Researcher: The target is an ATP synthase F1 complex delta/epsilon subunit N-terminal domain-containing protein from Chloroflexota.

Target sequence: MATEPIHLVVLTPSEVLLASSQVKQVHAHLADGGSIGILPRHAPLIAETVAAPLTYVDEQGRHTLELEPGILHIDRSGVTVLTSGRSHPAQAAQSPVEQADS

Starting nanobody, numbered sequentially rather than by an antibody scheme: QVQLVESGGGLVQPGGSLRLSCAASGRGGRLTNFILLAWFRQAPGQGLEAVATISVSGGTTYYADSVKGRFTISRDNSKNTLYLQMNSLRAEDTAVYYCAAVDLYYPPRAYWGQGTLVTVSS

Here is the predicted structure of the unmutated complex.
Amino acid sequence: MATEPIHLVVLTPSEVLLASSQVKQVHAHLADGGSIGILPRHAPLIAETVAAPLTYVDEQGRHTLELEPGILHIDRSGVTVLTSGRSHPAQAAQSPVEQADS
Amino acid sequence: QVQLVESGGGLVQPGGSLRLSCAASGRGGRLTNFILLAWFRQAPGQGLEAVATISVSGGTTYYADSVKGRFTISRDNSKNTLYLQMNSLRAEDTAVYYCAAVDLYYPPRAYWGQGTLVTVSS
């Protein structure tokens, strides 16, 4: 079972927020009210995202980016998110007790 | 370097139509070299909103619900130009419209135009 990792790229008009080729899974919230879990070799997709966390997992663990609405694109090259930027509340993605014992 | 230049904006009455163009140029700026082409818009006091997107390799499209059935994204590779046909325009379509292109090659990059203003008003 040799599963290639996901190539995840998150872009804004001015910068690359994330570029990683070692991602195991991605989770995103979509404008239709649902969410999507993305594993390697996911079928092609274009969808609109909402202002919400984008979560990804790599060898270092689970990571979260708080993003403004945008576009999620999945194809053979990987997963690309194009967004206007991060949601900017100071430390908003931080939860004081969230992963105390996960 | 890649350059995107929008045109076709202007003042139009509700129910009218406009066609926006986004001409791409520069080294590496062939539309077939991007993975994703899109139109975004920003209304006064609002954030940037995705309007329409085309996946270059698959030809698949996505439209925001607010424009579905009224707007059509398309491209002409021989003219290296992306288009947005906007029909049945409404006051809430008033915004600056930007085209965007995503290249994953050297290194990942989003290119954006300067924007073109569309005003829908009677």

Modeller: Every structure and effect on binding here comes from computation, not experiment.

Researcher: The first candidate is Ala110→Ser in the binder's CDR3, where alanine rests against target Leu11. Does it disrupt association with the target?

Modeller: No, predicted association improves, and Ser110 enters the baseline. Serine keeps the Leu11 contact and adds a hydrogen bond to the backbone of target Thr12. The likely benefit is a hydroxyl that reaches a polar partner with little added bulk.

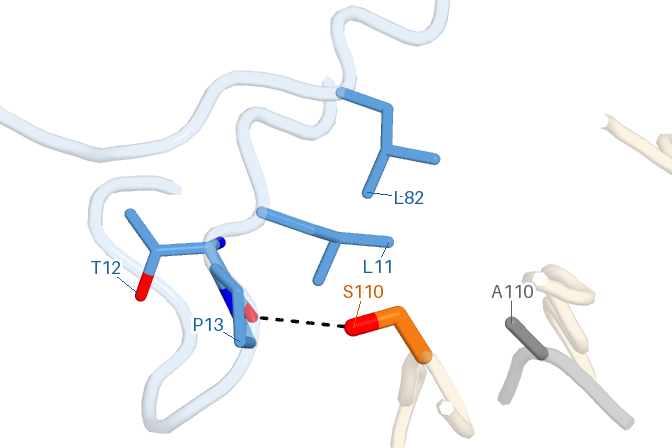
Ala110→Ser near target Leu11, Thr12 and Pro13, with the old side chain gray, the new one orange and target residues blue. In every panel, a dashed line is a polar contact in that particular model; only those that persist from model to model count as bonds in the text.

Researcher: Next come Leu36→Lys in CDR1 and Thr53→Glu, Thr61→Ile and Tyr62→Arg in CDR2. Leu36 touches target His73, Thr53 meets target Ile46 and Ile71, and Thr61 grazes Ile46. Tyr62 covers target Ile46, Ala47 and Glu48, hydrogen-bonding to the last. Is this better, worse or the same as the baseline?

Modeller: Far worse in the prediction, with no reliable pose to interpret. Putting charges against a largely nonpolar surface may be costly, but no single mutation can be blamed.

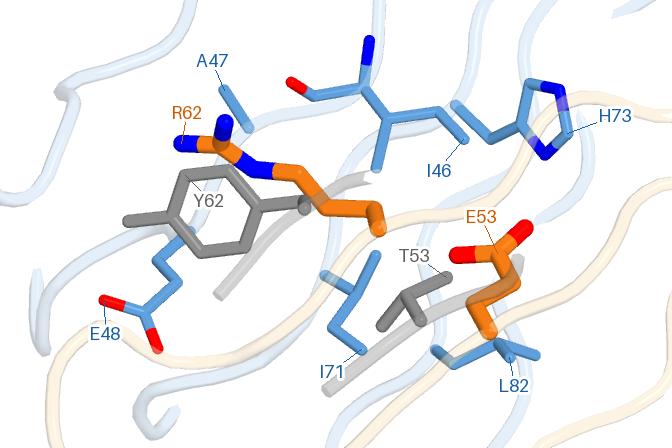
Tyr62→Arg and Thr53→Glu with target Ile46, Ala47, Glu48 and Ile71.

Researcher: Ser55 in CDR2 lies against target Ile46 and hydrogen-bonds to target His73. Would a Ser55→Leu variant lose grip?

Modeller: Yes, its modelled grip loosens greatly. Leucine touches both residues but cannot make the hydrogen bond, which probably matters more than extra packing. Binder Phe40 gains contact with target Ile71, while binder Ile35 loses target Thr80.

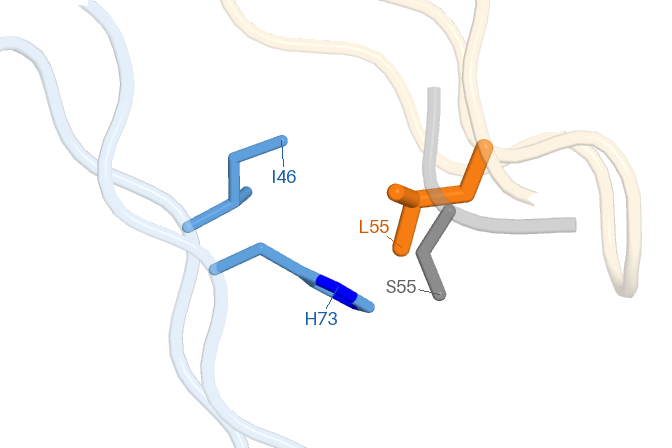
Ser55→Leu with target Ile46 and His73.

Researcher: Can Ser55→Gly, which removes that same side chain, out-bind the baseline?

Modeller: No, it is predicted to fall far short. Glycine hardly reaches target Ile46 or His73. With both a larger and a smaller residue losing, the missing hydroxyl is the likely common cause.

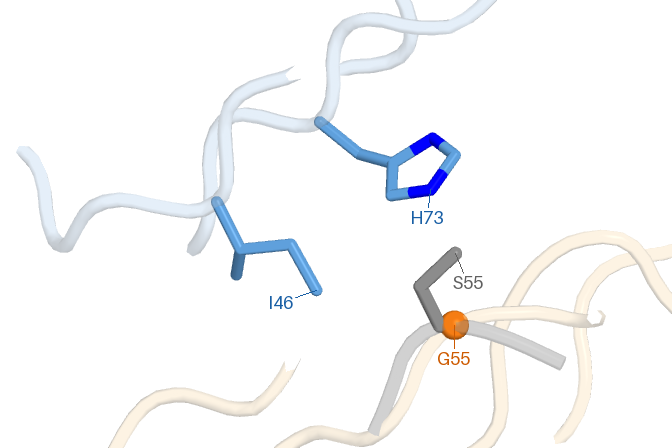
Ser55→Gly with target Ile46 and His73.

Researcher: Now take Ser55→Tyr, Ser57→Asn and Tyr62→Phe in CDR2, with Arg109→Ser in CDR3. Ser55 and Tyr62 hydrogen-bond to target His73 and Glu48 respectively, while Ser57 skims target Asp75 and Arg109 skims target Leu11. Does this disrupt association?

Modeller: Yes, computed association is severely disrupted, and the binder cannot be placed with confidence. Replacing Ser55 may be enough, given the single mutations there, though the others could contribute.

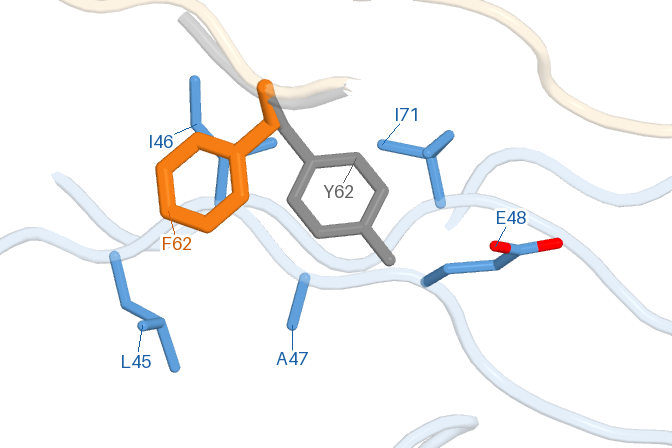
Tyr62→Phe, laid onto the baseline pose, with target Ile46, Ala47 and Glu48.

Researcher: Is Arg109→Pro alone better, worse or the same, given that the arginine only brushes target Leu11?

Modeller: Predicted binding is far worse, and no dependable pose emerges. So faint a contact does not explain the loss. Proline restricts the backbone and removes its amide hydrogen, so it may distort CDR3.

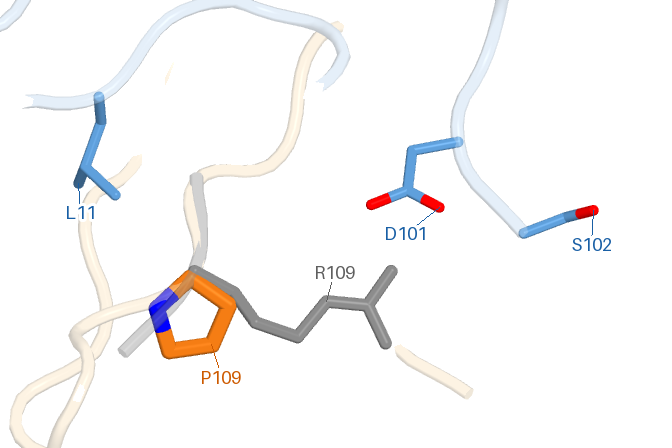
Arg109→Pro, laid onto the baseline pose, with target Leu11, Asp101 and Ser102.

Researcher: Ile54 in CDR2 makes only glancing contact with target Ile46. Would an Ile54→Leu variant lose grip?

Modeller: No, its expected grip stays about the same, and the baseline keeps Ile54. Leucine makes no lasting target contact, suggesting that this conservative swap lies at the margin of the interface.

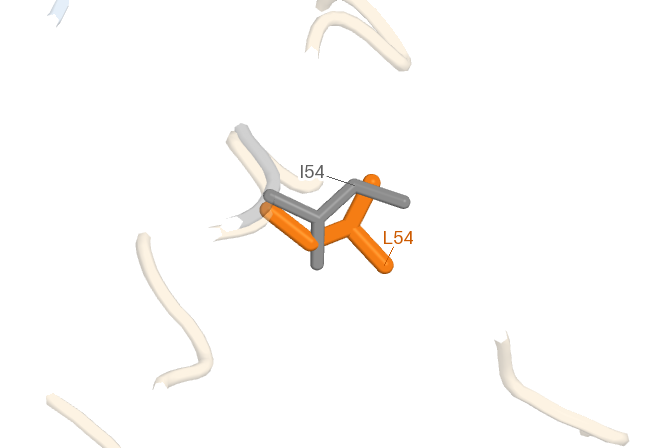
Ile54→Leu, with no target residue close enough to be drawn.

Researcher: Consider Leu36→Phe in CDR1 with Thr60→Glu in CDR2. Leu36 sits against target His73, and Thr60 grazes target Ile46. Can this candidate out-bind the baseline?

Modeller: Yes, in the prediction it can, and both mutations are carried forward. Phe36 spans target Ile71, His73, Thr80 and Leu82, while Glu60 still only grazes Ile46. Binder Phe40 gains target Ile71, and Ser110 loses its packing against target Leu11. A flat ring covering these strand residues plausibly explains the gain, although the two mutations are not separated.

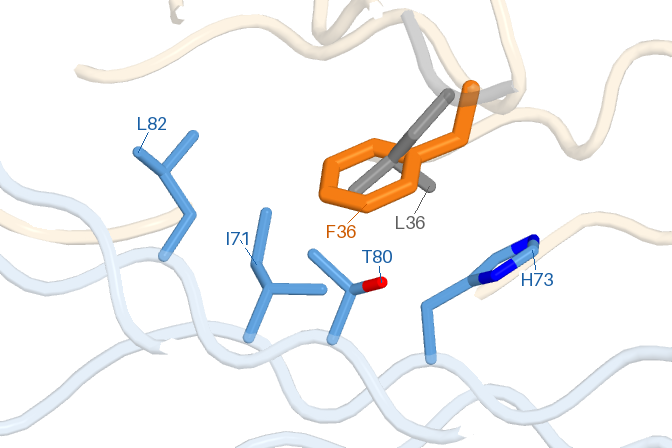
Leu36→Phe with target Ile71, His73, Thr80 and Leu82.

Researcher: Next are Thr53→Ser and Thr61→Tyr in CDR2, plus Leu104→Lys and Pro108→Ala in CDR3. Thr53 contacts target Ile46 and Ile71, Thr61 brushes Ile46, and both CDR3 residues rest on target Val9. Does this disrupt association?

Modeller: Yes, modelled association weakens. Ser53 keeps only Ile46, Tyr61 remains marginal, Lys104 has no stable contact, and Ala108 merely skims target Val9, Leu11 and Val16. Lost nonpolar packing seems to outweigh gains elsewhere, including hydrogen bonds from binder Ser57 and Tyr62 to target Asp75 and Glu48.

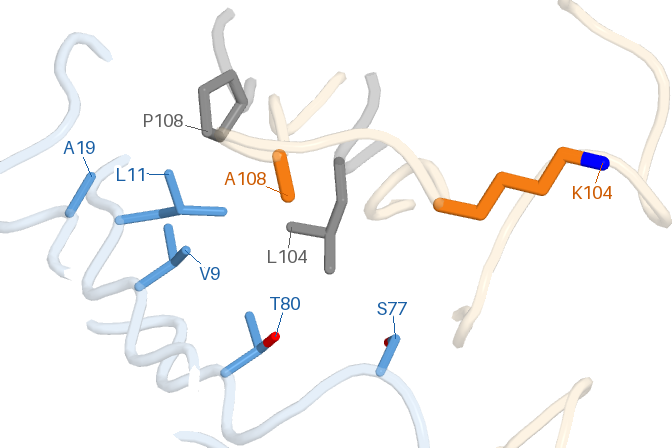
Pro108→Ala and Leu104→Lys with target Val9, Leu11 and Ala19.

Researcher: In CDR1, Ile35 touches target His73 and Thr80, and Phe36 covers those plus Ile71 and Leu82. Is Ile35→Phe with Phe36→Tyr better, worse or the same?

Modeller: Far worse by prediction, and the pose shifts. Phe35 meets target Ser77, while Tyr36 hydrogen-bonds to target Asp75 and gives up Ile71 and Leu82. Binder Ser55 also loses its bond to His73. The new hydroxyl or the neighbouring bulk may draw the ring off its nonpolar patch.

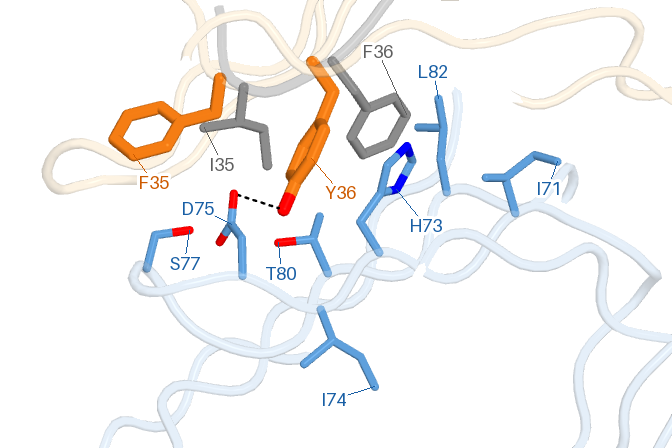
Phe36→Tyr and Ile35→Phe with target Ile71, His73, Asp75, Ser77 and Leu82.

Researcher: Tyr62 lies along target Ile46, Ala47 and Glu48, and CDR3's Val102 contacts target Leu11 and Leu82. Would Tyr62→Ala with Val102→Gly lose grip?

Modeller: Yes, its computed grip loosens sharply. Ala62 no longer reaches Glu48, and Gly102 retains only a trace of contact with Leu11. The binder shifts, breaking the bond between its Ser55 and target His73. Both truncations probably remove support, in unknown shares.

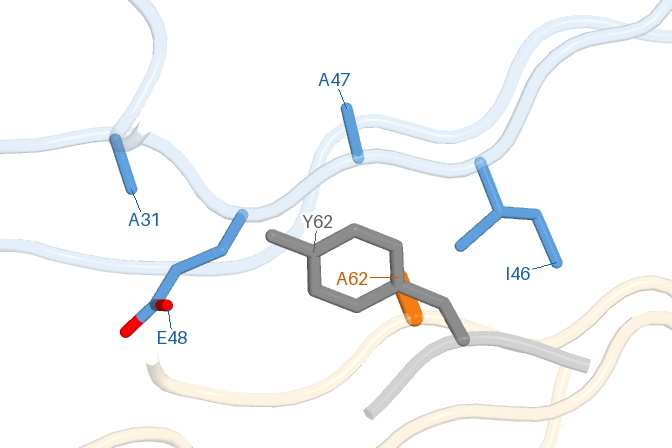
Tyr62→Ala with target Ile46, Ala47 and Glu48.

Researcher: Can Ile35→Asn, replacing the side chain against target His73 and Thr80, out-bind the baseline?

Modeller: No, it roughly ties in predicted binding and is not kept. Asn35 hydrogen-bonds to target Asp75 and Ser77, and binder Leu104 also reaches Ser77. These contacts may offset the lost packing.

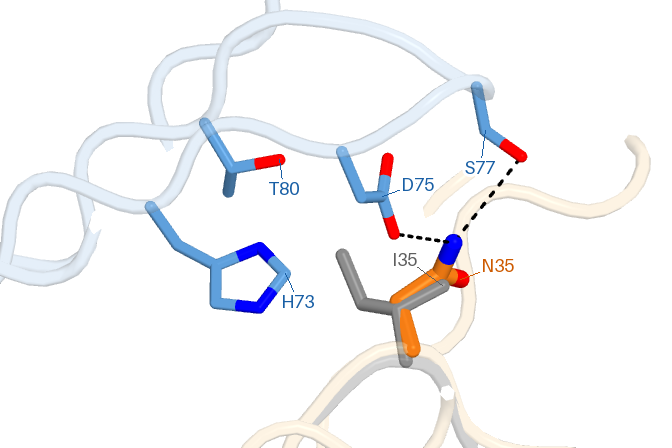
Ile35→Asn with target His73, Asp75, Ser77 and Thr80.

Researcher: Phe36→Val replaces the ring lying across target Ile71, His73, Thr80 and Leu82. Does it disrupt association?

Modeller: Yes, association is predicted to weaken. Valine reaches only His73. This candidate isolates position 36, and suggests that a nonpolar side chain here also needs enough reach to cover the patch.

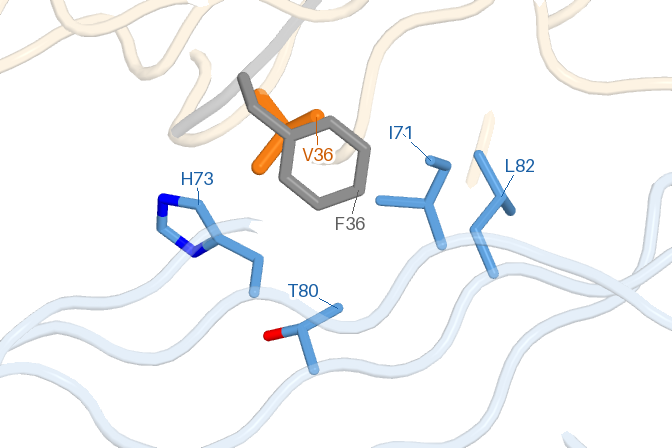
Phe36→Val with target Ile71, His73, Thr80 and Leu82.

Researcher: Now come Thr32→Ser and Ile35→Val in CDR1, Gly58→Asp in CDR2 and Tyr105→Ser in CDR3. Only Ile35 has steady contacts, with target His73 and Thr80. Is this better, worse or the same?

Modeller: Better in predicted binding, so all four join the baseline. Val35 lightly touches target His73, Asp75 and Ser77, Asp58 grazes target Pro44, and Ser32 and Ser105 make no persistent contact. Binder Pro108 gains target Val16, but the contacts neither clearly explain the improvement nor single out a mutation.

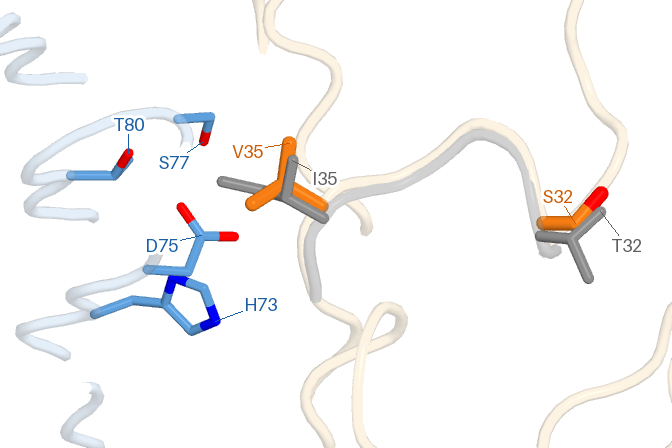
Ile35→Val and Thr32→Ser with target His73, Asp75, Ser77 and Thr80.

Researcher: Take Phe36→Tyr, Ser55→Lys, Glu60→Met and, in CDR3, Ala100→Ile. Phe36 covers its strand patch, Ser55 bonds to target His73, and Glu60 and Ala100 just reach target Ile46 and Leu82 respectively. Would this candidate lose grip?

Modeller: Yes, its modelled grip is much looser. Tyr36 keeps His73 and bonds to target Asp75, but leaves target Ile71, Thr80 and Leu82. Lys55 trades the His73 bond for a salt bridge with Asp75, Met60 settles against Ile46, and Ile100 stays marginal. The new contacts apparently cannot replace what Phe36 and Ser55 supply.

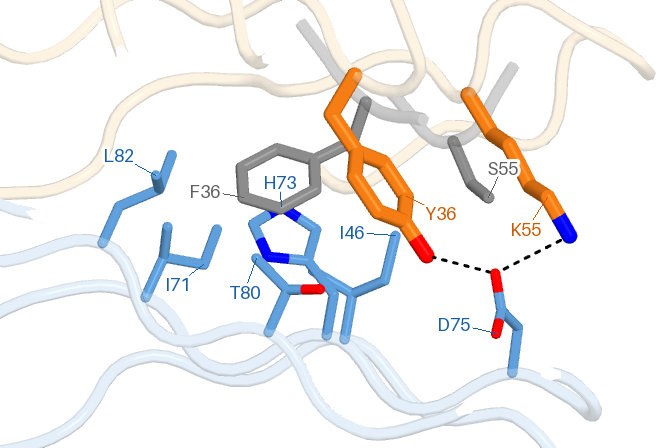
Phe36→Tyr and Ser55→Lys with target Ile46, Ile71, His73 and Asp75.

Researcher: Consider Val35→Ile, Phe36→Leu, Glu60→Asp and CDR3's Asp103→Ser. Val35 skims target His73, Asp75 and Ser77, Phe36 spans its patch, Glu60 brushes target Ile46, and Asp103 has no steady partner. Can this out-bind the baseline?

Modeller: No, it is predicted to fall short. Ile35 regains target Thr80, but Leu36 touches only His73, and binder Thr53 loses target Ile71. Asp60 and Ser103 add no contacts, though binder Tyr62 bonds to target Glu48. Losing the ring is a likely contributor, as with valine.

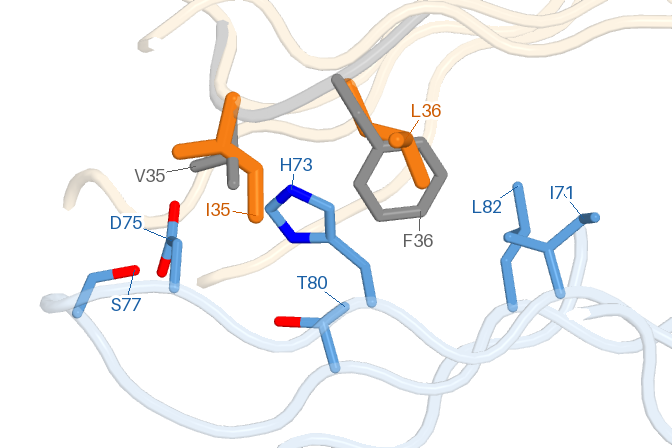
Phe36→Leu and Val35→Ile with target Ile71, His73, Thr80 and Leu82.

Researcher: Which design is best overall?

Modeller: The one carrying Thr32→Ser, Ile35→Val, Leu36→Phe, Gly58→Asp, Thr60→Glu, Tyr105→Ser and Ala110→Ser. Its predicted binding is far better than the starting design's, and its interface is modelled with confidence.

Final sequence: QVQLVESGGGLVQPGGSLRLSCAASGRGGRLSNFVFLAWFRQAPGQGLEAVATISVSDGETYYADSVKGRFTISRDNSKNTLYLQMNSLRAEDTAVYYCAAVDLSYPPRSYWGQGTLVTVSS

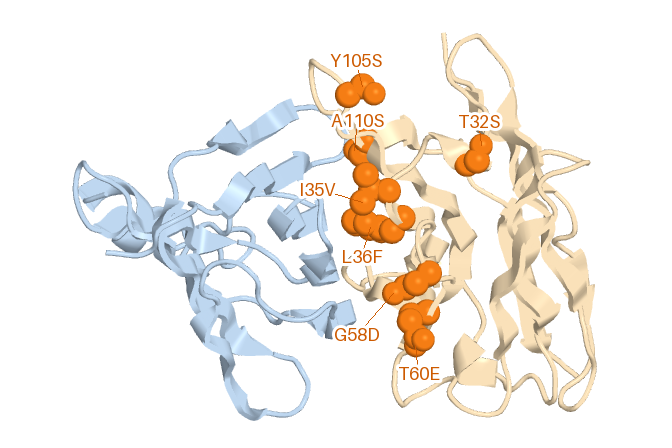
The final complex, with the target pale blue, the binder pale orange and side chains that differ from the start as orange spheres.

Researcher: What does this target want from a binder?

Modeller: The predictions favor broad nonpolar coverage of its strands. Phenylalanine at binder position 36 spans target Ile71, His73, Thr80 and Leu82. In CDR2, Thr53 covers target Ile46 and Ile71, and the Tyr62 ring lies along target Ile46 to Glu48. In CDR3, nonpolar Val102, Leu104 and Pro108 together cover target Val9, Leu11, Val16 and Leu82, though support for these CDR2 and CDR3 residues comes only from combined mutations. Framework Phe40, Leu48, Ala50 and Trp112 add packing but are never varied.

They also favor small hydroxyl side chains at two sites: Ser55 bonding to target His73, and Ser110 to the backbone of target Thr12. Binder position 35 is more tolerant, accepting isoleucine, asparagine or valine. They disfavor replacing Ser55, shrinking Phe36 and putting proline at 109, along with combinations that truncate or charge the packing residues, or trade nonpolar coverage for bonds to target Asp75.